# Mutating a nanobody against a PemK/MazF toxin

The starting design is a nanobody modelled against a PemK/MazF family toxin, part of a type II toxin-antitoxin system from the Terrabacteria group. Every structure and outcome here is a computational prediction, and none comes from an assay.

Target sequence: MRGDIHRLRAPQGRRGHEQAGERFAVILQSDDLMLSTVLVAPTSRSALPRSFRPTISIGGERTQVLVEQTSAVAPERLGSLVGHVSREELDGIDGALRLALQLD

Starting nanobody: QVQLVESGGGLVQPGGSLRLSCAASGFTFSKADYYWVRQAPGKGPEWLSHMSGKTGTTKYTDSVKGRFTISRDNAKNTLYLQMNSLKPDDTAVYYCVALIDRGSGTQYWGQGTQVTVSS

Predicted structure:
């Protein structure tokens, strides 16, 4: 569902250089779209704050949503459910997407 | 007015089972998206499970996968959480959460039901 937070698995064949298992993604795809891939934005605790990187909380820890890194991922890359963003957090993500994509 | 009322909580021994219910009213039950969320003392909320209103597809967090099952009965406007193989770490207040209007992101929460897993 849009706004769900999942663990994000590394792509097959990648290792040693990626922080697989420590990464999360927010589902951004409209719930009305039935696609073979899922549009997500990854999160990062180490990313610098930017106007296009809204802050959310995952398990009590603040993190940045990297909307500029929105991509389509195979469903197999989505691990377990870990949360869902608040209405305020979703509004922040929507605003950041509009800014990053020059919508409005 | 939207109402969600949880019931079925209580004391249970480790390894036991409980079935939580969430009675819903004030909206079209079969079209909403549902979550079960729990909050233990001193911890943030833990989102356990999701059921899609559109597809009926279910998802779970790691800590409950294989032990908990979300389900619903559209004729009774009731959401369920079947909890098996309960552990002391499952002790928490359990909430049902509904998203009725996907565009708004508004979450409707019940009052919660206490589950205590102890010898």
């Amino acid at each position: 569902m849009r706004g769900d937070i999942h663990r994000l698995r590394a792509p097959q064949g990648r290792r040693g250089h990626e922080q697989a298992g420590e990464r999360f993604a927010v589902i951004l795809q409209s719930d009305d779209l039935m696609l073979s891939t899922v549009l997500v934005a990854p999160t990062s605790r180490s990313a610098l704050p930017r106007s296009f990187r809204p802050t959310i909380s995952i398990g009590g820890e603040r993190t940045q949503v990297l909307v500029e890194q929105t991509s389509a991922v195979a469903p197999e890359r989505l691990g377990s459910l870990v949360g869902h963003v608040s209405r305020e957090e979703l509004d922040g993500i929507d605003g950041a997407l509009r800014l990053a994509l020059q919508l409005d | 007015q939207v109402q969600l009322v949880e019931s079925g909580g209580g004391l249970v021994q480790p390894g036991g089972s409980l079935r939580l219910s969430c009675a819903a009213s004030g909206f079209t039950f079969s079209k909403a998206d549902y979550y079960w969320v729990r909050q233990a003392p001193g911890k943030g909320p833990e989102w356990l499970s999701h059921m899609s209103g559109k597809t009926g597809t279910t998802k779970y967090t790691d800590s409950v996968k294989g032990r908990f099952t979300i389900s619903r009965d559209n004729a009774k406007n009731t959401l369920y959480l079947q909890m098996n193989s309960l552990k002391p770490d499952d002790t928490a207040v359990y909430y049902c959460v509904a998203l009725i209007d996907r565009g708004s992101g508004t979450q409707y929460w019940g009052q919660g039901t206490q589950v205590t897993v102890s010898s």

Numbering runs sequentially along each chain, without an antibody scheme. All three of the nanobody's binding loops, or CDRs, meet at target Met1, surrounding it with Asp33, Tyr35, His50, Leu99 and Arg102. Tyr35 also hydrogen-bonds to target Asp4 and His84, and Lys54 forms a salt bridge with target Asp32. In CDR3, Thr106 hydrogen-bonds to target Arg87, and Gln107 to the backbone of target Val85.

The framework joins in too. Trp47 lies against target Gly83 and His84, while Tyr60, Thr61, Asp62 and Lys65 make polar contacts across target Arg7, Ser80 and Leu81.

Each mutant is built from, and compared with, the best design so far: the working design.

## R102Y, S104T and G105Y

Together, R102Y, S104T and G105Y are far inferior by the score. Originally, Arg102 rests against target Met1 and Asp31, while Ser104 and Gly105 graze target Arg87. The mutant cannot be placed reliably on the toxin, leaving no contacts to explain which CDR3 change matters.

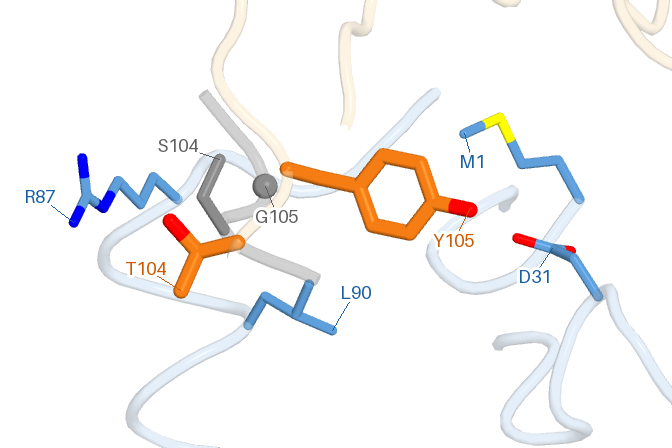
G105Y and S104T overlaid on the earlier pose near target Met1, Asp31, Arg87 and Leu90, with old side chains gray, new ones orange and target residues blue. Only one of the repeated predictions is pictured each time, with dashes for its possible hydrogen bonds; the text follows the consensus of the predictions, so the two can differ.

## D33E and S104D

D33E with S104D scores about level, so the working design stays. The longer Glu33 touches target Met1 just as aspartate does. Asp104 turns a glancing contact with target Arg87 into a salt bridge, and Arg102 gains one with target Asp32. These pairings bring no net benefit, perhaps because water already satisfies such charges well.

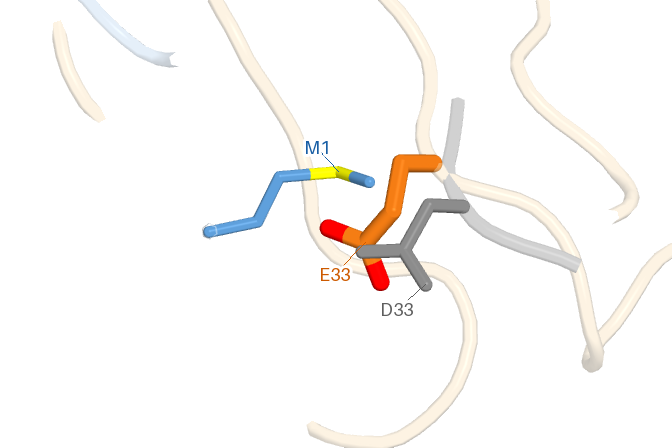
D33E beside target Met1.

## Y35N and L99P

The Y35N, L99P mutant is far inferior by the score. Both original residues contact target Met1, and no dependable pose emerges without them. Asparagine may be too short to reach Tyr35's partners, target Asp4 and His84, while proline could distort the base of CDR3.

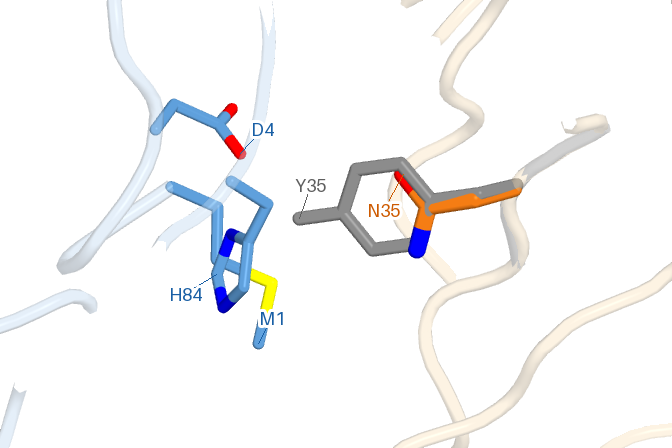
Y35N overlaid on the earlier pose, with target Met1, Asp4 and His84.

## L99I, R102Y and T106D

L99I, R102Y and T106D leave the score essentially unchanged and are not kept. Ile99 retains target Met1 and adds His84, Tyr102 takes over arginine's contacts with target Met1 and Asp31, and Asp106 replaces a hydrogen bond to target Arg87 with a salt bridge. The interface accommodates this chemistry without an overall gain.

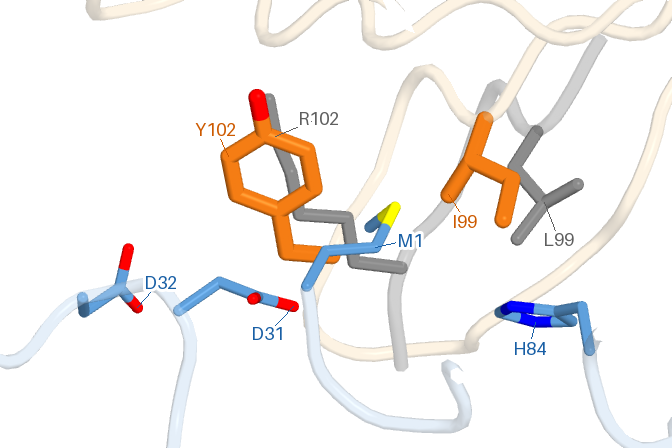
R102Y and L99I with target Met1, Asp31, Asp32 and His84.

## D33F, H50Y and S104N

By the score, D33F, H50Y and S104N make an inferior design. Both new rings keep contact with target Met1, Phe33 also reaches target Asp31, and position 104 still only brushes target Arg87. Binder Lys59 even gains a salt bridge to target Asp4 and a hydrogen bond to target His6. The contacts do not explain the decline.

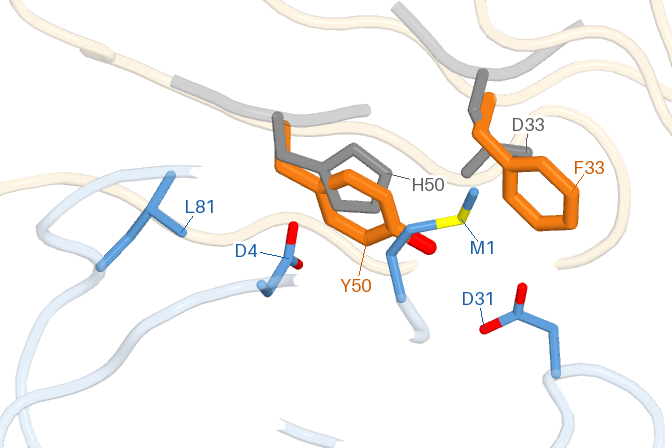
H50Y and D33F with target Met1, Asp4, Asp31 and Leu81.

## L99I and S104T

The L99I, S104T mutant is superior by the score and becomes the working design. Isoleucine, which branches closer to the backbone than leucine, touches target His84 as well as Met1. Thr104 stays at the fringe of target Arg87. Elsewhere, Lys54 gains a hydrogen bond to the backbone of target Asp31, and Lys59 bonds to target Asp4 and His6.

A snugger fit at position 99 is plausible, but neither mutation is isolated, and both L99I and the Lys59 bonds have already appeared without a gain.

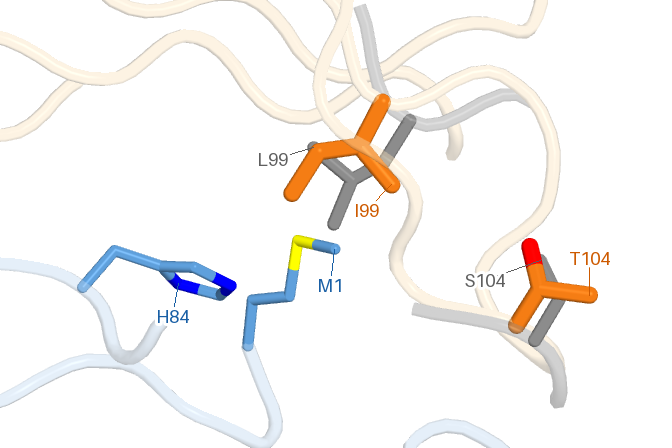
L99I and S104T with target Met1 and His84.

## K59M and G105V

With K59M and G105V, the design is far inferior by the score. No convincing complex is predicted. Methionine lacks the charged amine that Lys59 offers target Asp4 and His6, which may be the cause, although valine replacing the flexible Gly105 near target Arg87 could also contribute.

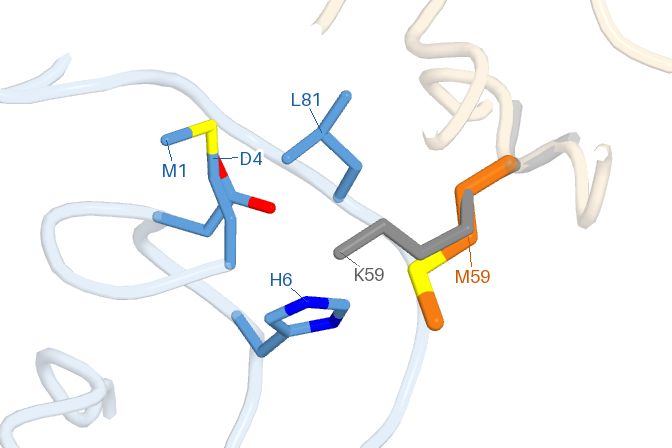
K59M with target Met1, Asp4, His6 and Leu81.

## D33P and G105P

The double proline mutant, D33P with G105P, proves far inferior by the score. Asp33 normally sits against target Met1 and Gly105 skims target Arg87, but the mutant's placement is uncertain. Proline restricts the backbone and removes its amide hydrogen, so either loop may lose its shape.

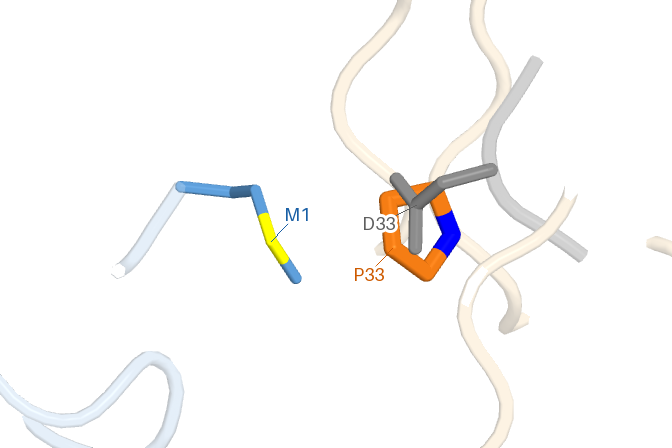
D33P beside target Met1.

## Y35M, K59F and Q107Y

Combining Y35M, K59F and Q107Y gives a far inferior score. All three original residues make hydrogen bonds: Tyr35 to target Asp4 and His84, Lys59 to target His6, and Gln107 to the backbone of target Val85. Methionine and phenylalanine cannot reproduce that polar chemistry, which may be why no reliable pose is found.

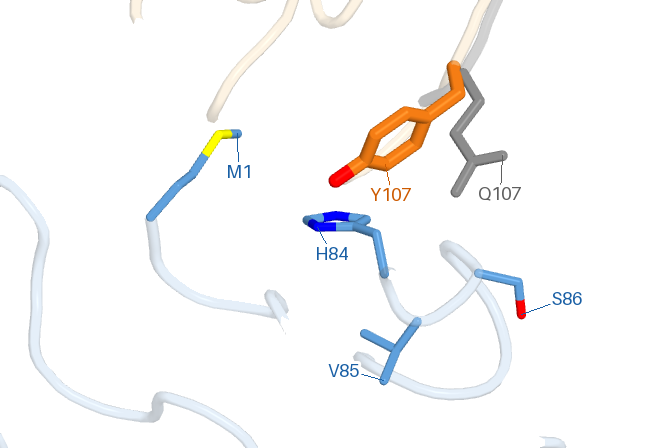
Q107Y overlaid on the earlier pose, with target Met1, His84, Val85 and Ser86.

## K59Y, I99L and Q107N

The mutant carrying K59Y, I99L and Q107N is far inferior by the score. It removes the charge facing target Asp4, reverts the isoleucine touching target His84, and shortens the side chain reaching target Val85. Any of these could matter, and there is no trustworthy pose to distinguish them.

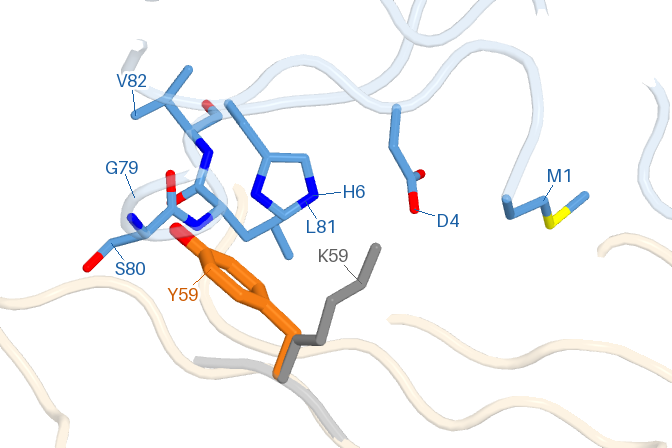
K59Y overlaid on the earlier pose, with target residues including Asp4, His6 and Leu81.

## S52N, G105Y and T106D

S52N, G105Y and T106D are superior by the score, and all three carry forward. Where Gly105 hardly meets the toxin, Tyr105 lies against target Met1, Arg2, Asp31 and Leu90, hydrogen-bonding to both the backbone and side chain of Asp31. Asp106 turns what is by now a faint contact with target Arg87 into a salt bridge. Position 52 makes no lasting contact before or after.

Some contacts go: Lys54's hydrogen bond and Arg102's salt bridge to target Asp31, and Ile99's contact with target His84. Tyrosine's broad ring and polar tip, together with the new charge pair, plausibly outweigh them. G105Y also appears in the first mutant, so its value seems to depend on its neighbours.

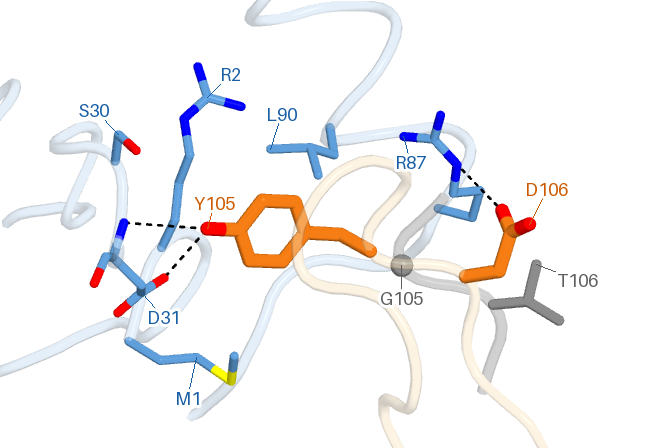
G105Y and T106D with target Met1, Arg2, Ser30, Asp31, Arg87 and Leu90.

## Y35R, K54R and D106P

By the score, Y35R, K54R and D106P are far inferior to the new working design. The mutant has no well-defined placement. Arg54 preserves the charge facing target Asp32, but Pro106 cannot form a salt bridge with target Arg87, and Arg35 lacks the ring that fits against target Met1 and His84. Those losses are the likelier causes.

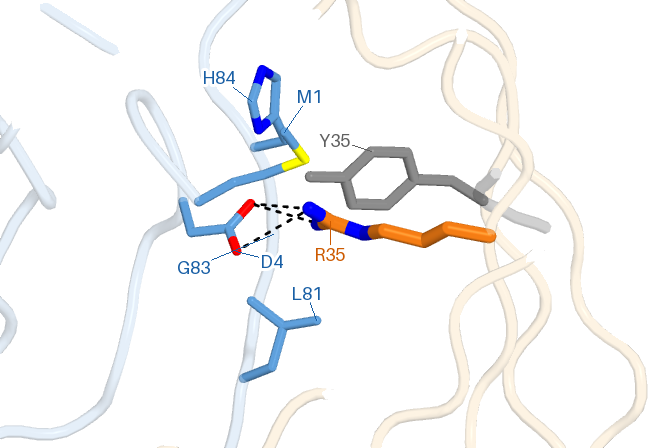
Y35R with target Met1, Asp4, Leu81, Gly83 and His84.

## D101S, R102Y and G103R

D101S, R102Y and G103R yield a superior score and join the working design. Arg102 at this point touches only target Asp31, whereas Tyr102 spreads across target Met1, Asp31 and Asp32. Positions 101 and 103 have no persistent target contact in either design.

The ring's wider coverage may help, though its neighbours could also act through loop shape or charge. All three mutations from the far inferior first mutant are now present, showing how much context matters.

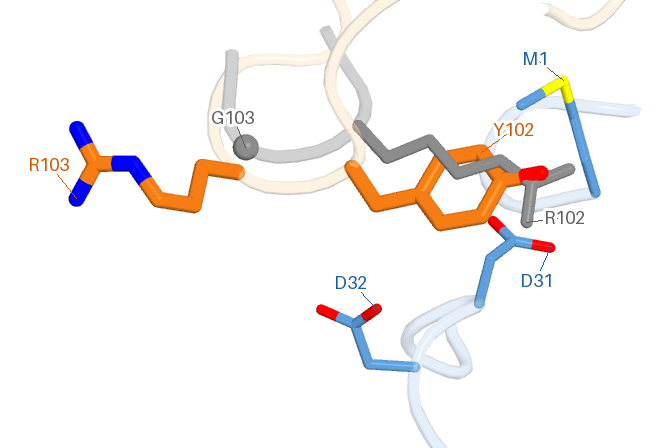
R102Y and G103R with target Met1, Asp31 and Asp32.

## Y35S and I99S

Y35S with I99S is far inferior by the score. Tyr35 and Ile99 both flank target Met1, and the mutant lacks a credible pose. Small, polar serines probably leave that methionine poorly covered, and Ser35 is unlikely to span target Asp4 and His84.

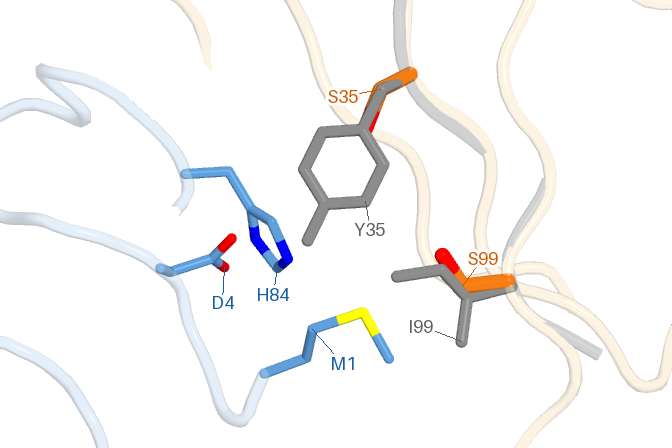
Y35S and I99S overlaid on the earlier pose, with target Met1, Asp4 and His84.

## I99L, Y105N and D106Q

The score for I99L, Y105N and D106Q is far inferior. Leu99 still touches target Met1. Asn105 keeps target Leu90 and finds a hydrogen bond to target His84, but gives up tyrosine's contacts with target Met1, Arg2 and Asp31. Neutral Gln106 merely grazes target Arg87, and Tyr102 slips off target Asp32. This suggests that the ring at 105, the charge at 106, or both matter considerably.

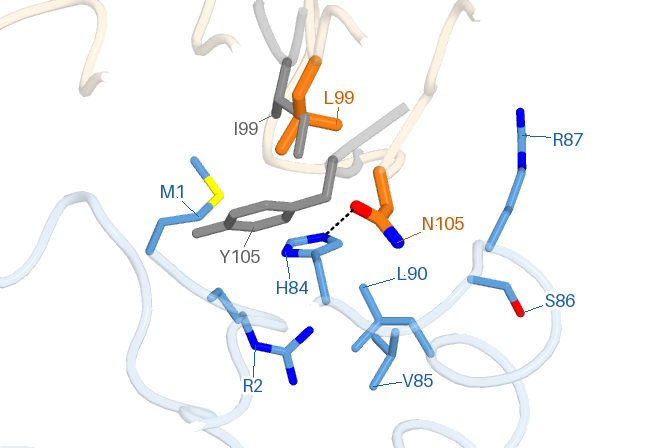
Y105N and I99L with target residues including Met1, Arg2, His84 and Leu90.

## Y35W, T104S and Y105E

Y35W, T104S and Y105E produce a design far inferior by the score. Its position on the toxin is unresolved. Thr104 has little contact to lose, so suspicion falls on the tyrosine replacements. Trp35 is bulkier and lacks the hydroxyl, while Glu105 would bring a negative charge near target Asp31.

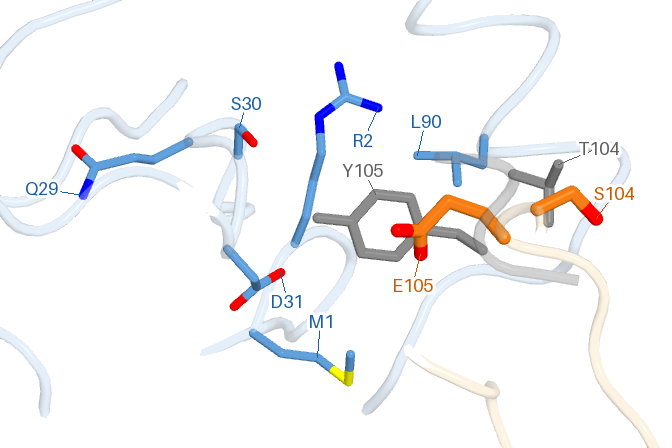
Y105E and T104S overlaid on the earlier pose, with target residues including Met1, Arg2, Asp31 and Leu90.

## D33G and Y35L

The D33G, Y35L mutant comes out far inferior by the score. Both positions normally contact target Met1, and no reliable arrangement is predicted. Leucine's side chain cannot hydrogen-bond to target Asp4 or His84, and glycine may loosen CDR1.

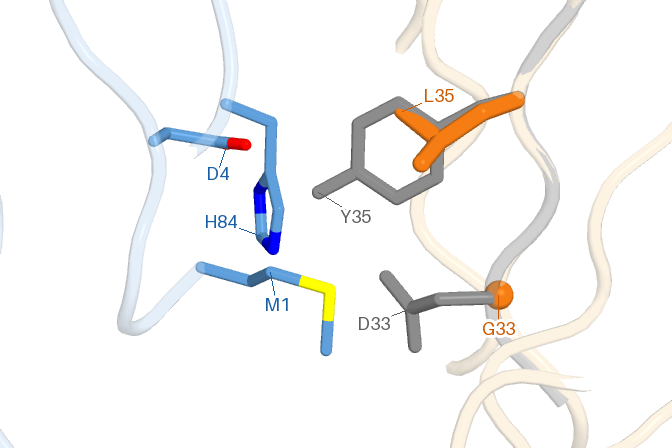
Y35L and D33G overlaid on the earlier pose, with target Met1, Asp4 and His84.

## D33E, H50I and Y102F

With D33E, H50I and Y102F, the score is far inferior. All three positions leave target Met1 as the nanobody adopts a different pose. Glu33 forms a salt bridge with target Arg50 and hydrogen-bonds to target Ser51, Ile50 lies against target Pro49, Arg50 and Ser51, and Phe102 has no consistent partner.

D33E appears in an earlier mutant with a level score, so losing binder His50 or the Tyr102 hydroxyl is the likelier trigger.

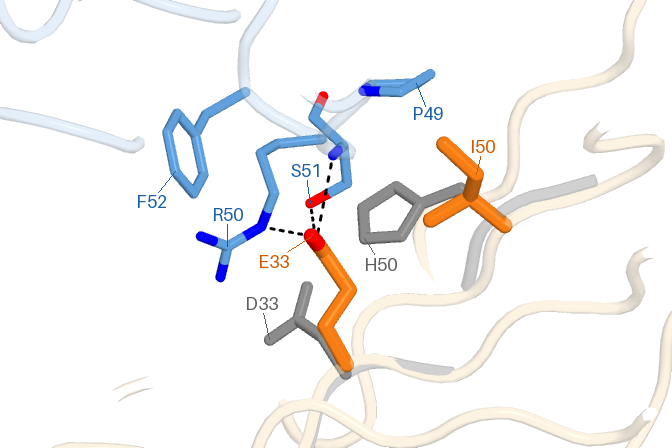
D33E and H50I with target Pro49, Arg50, Ser51 and Phe52, the earlier binder overlaid on the mutant's pose.

## Y35D and T104Q

Y35D and T104Q are far inferior by the score. The mutant cannot be positioned with confidence. Thr104 only skims target Arg87, so the more probable cause is Asp35, which removes the ring and would set a negative charge near target Asp4.

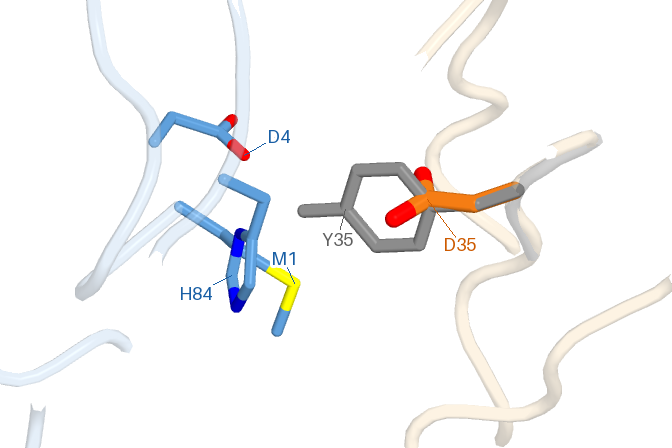
Y35D overlaid on the earlier pose, with target Met1, Asp4 and His84.

## The final design

The best design overall is the one completed by D101S, R102Y and G103R, which also carries L99I, S104T, S52N, G105Y and T106D. It is far superior to the start by the score, and its interface is predicted with confidence.

Final nanobody: QVQLVESGGGLVQPGGSLRLSCAASGFTFSKADYYWVRQAPGKGPEWLSHMNGKTGTTKYTDSVKGRFTISRDNAKNTLYLQMNSLKPDDTAVYYCVAIISYRTYDQYWGQGTQVTVSS

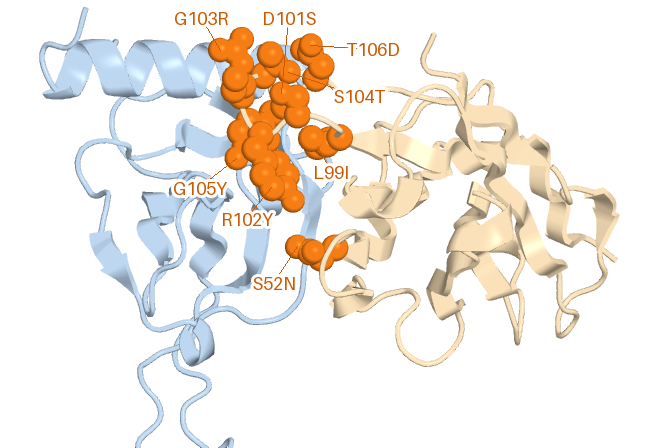
The whole final complex, with the target pale blue, the binder pale orange and side chains that differ from the start as orange spheres.

## What this target wants from a binder

The predictions favor enclosing target Met1, here with binder Asp33, Tyr35, His50, Ile99, Tyr102 and Tyr105. Tyrosine seems well suited to this greasy residue with polar neighbours: Tyr35 also bonds to target Asp4 and His84, Tyr105 bonds to target Asp31, and Tyr102 covers target Asp31 and Asp32.

Around that centre, they favor an acid at binder position 106 facing target Arg87, glutamine at 107 for the backbone of target Val85, and lysine at 59 beside target His6. The framework supplies Trp47 against target Gly83 and His84, Asp62 paired with target Arg7, and hydrogen bonds from Thr61 and Lys65 to target Leu81 and Ser80, though no mutant tests these.

The predictions disfavor replacing binder Tyr35, His50 or Lys59, putting proline in the contact loops, and trading Tyr105 for a smaller polar or acidic residue. Each of these changes comes with other mutations, so the advice rests on patterns, most strongly at Tyr35. Extra salt bridges alone do not ensure better predicted binding: the favored design keeps its polar anchors while extending aromatic coverage around target Met1 and Asp31.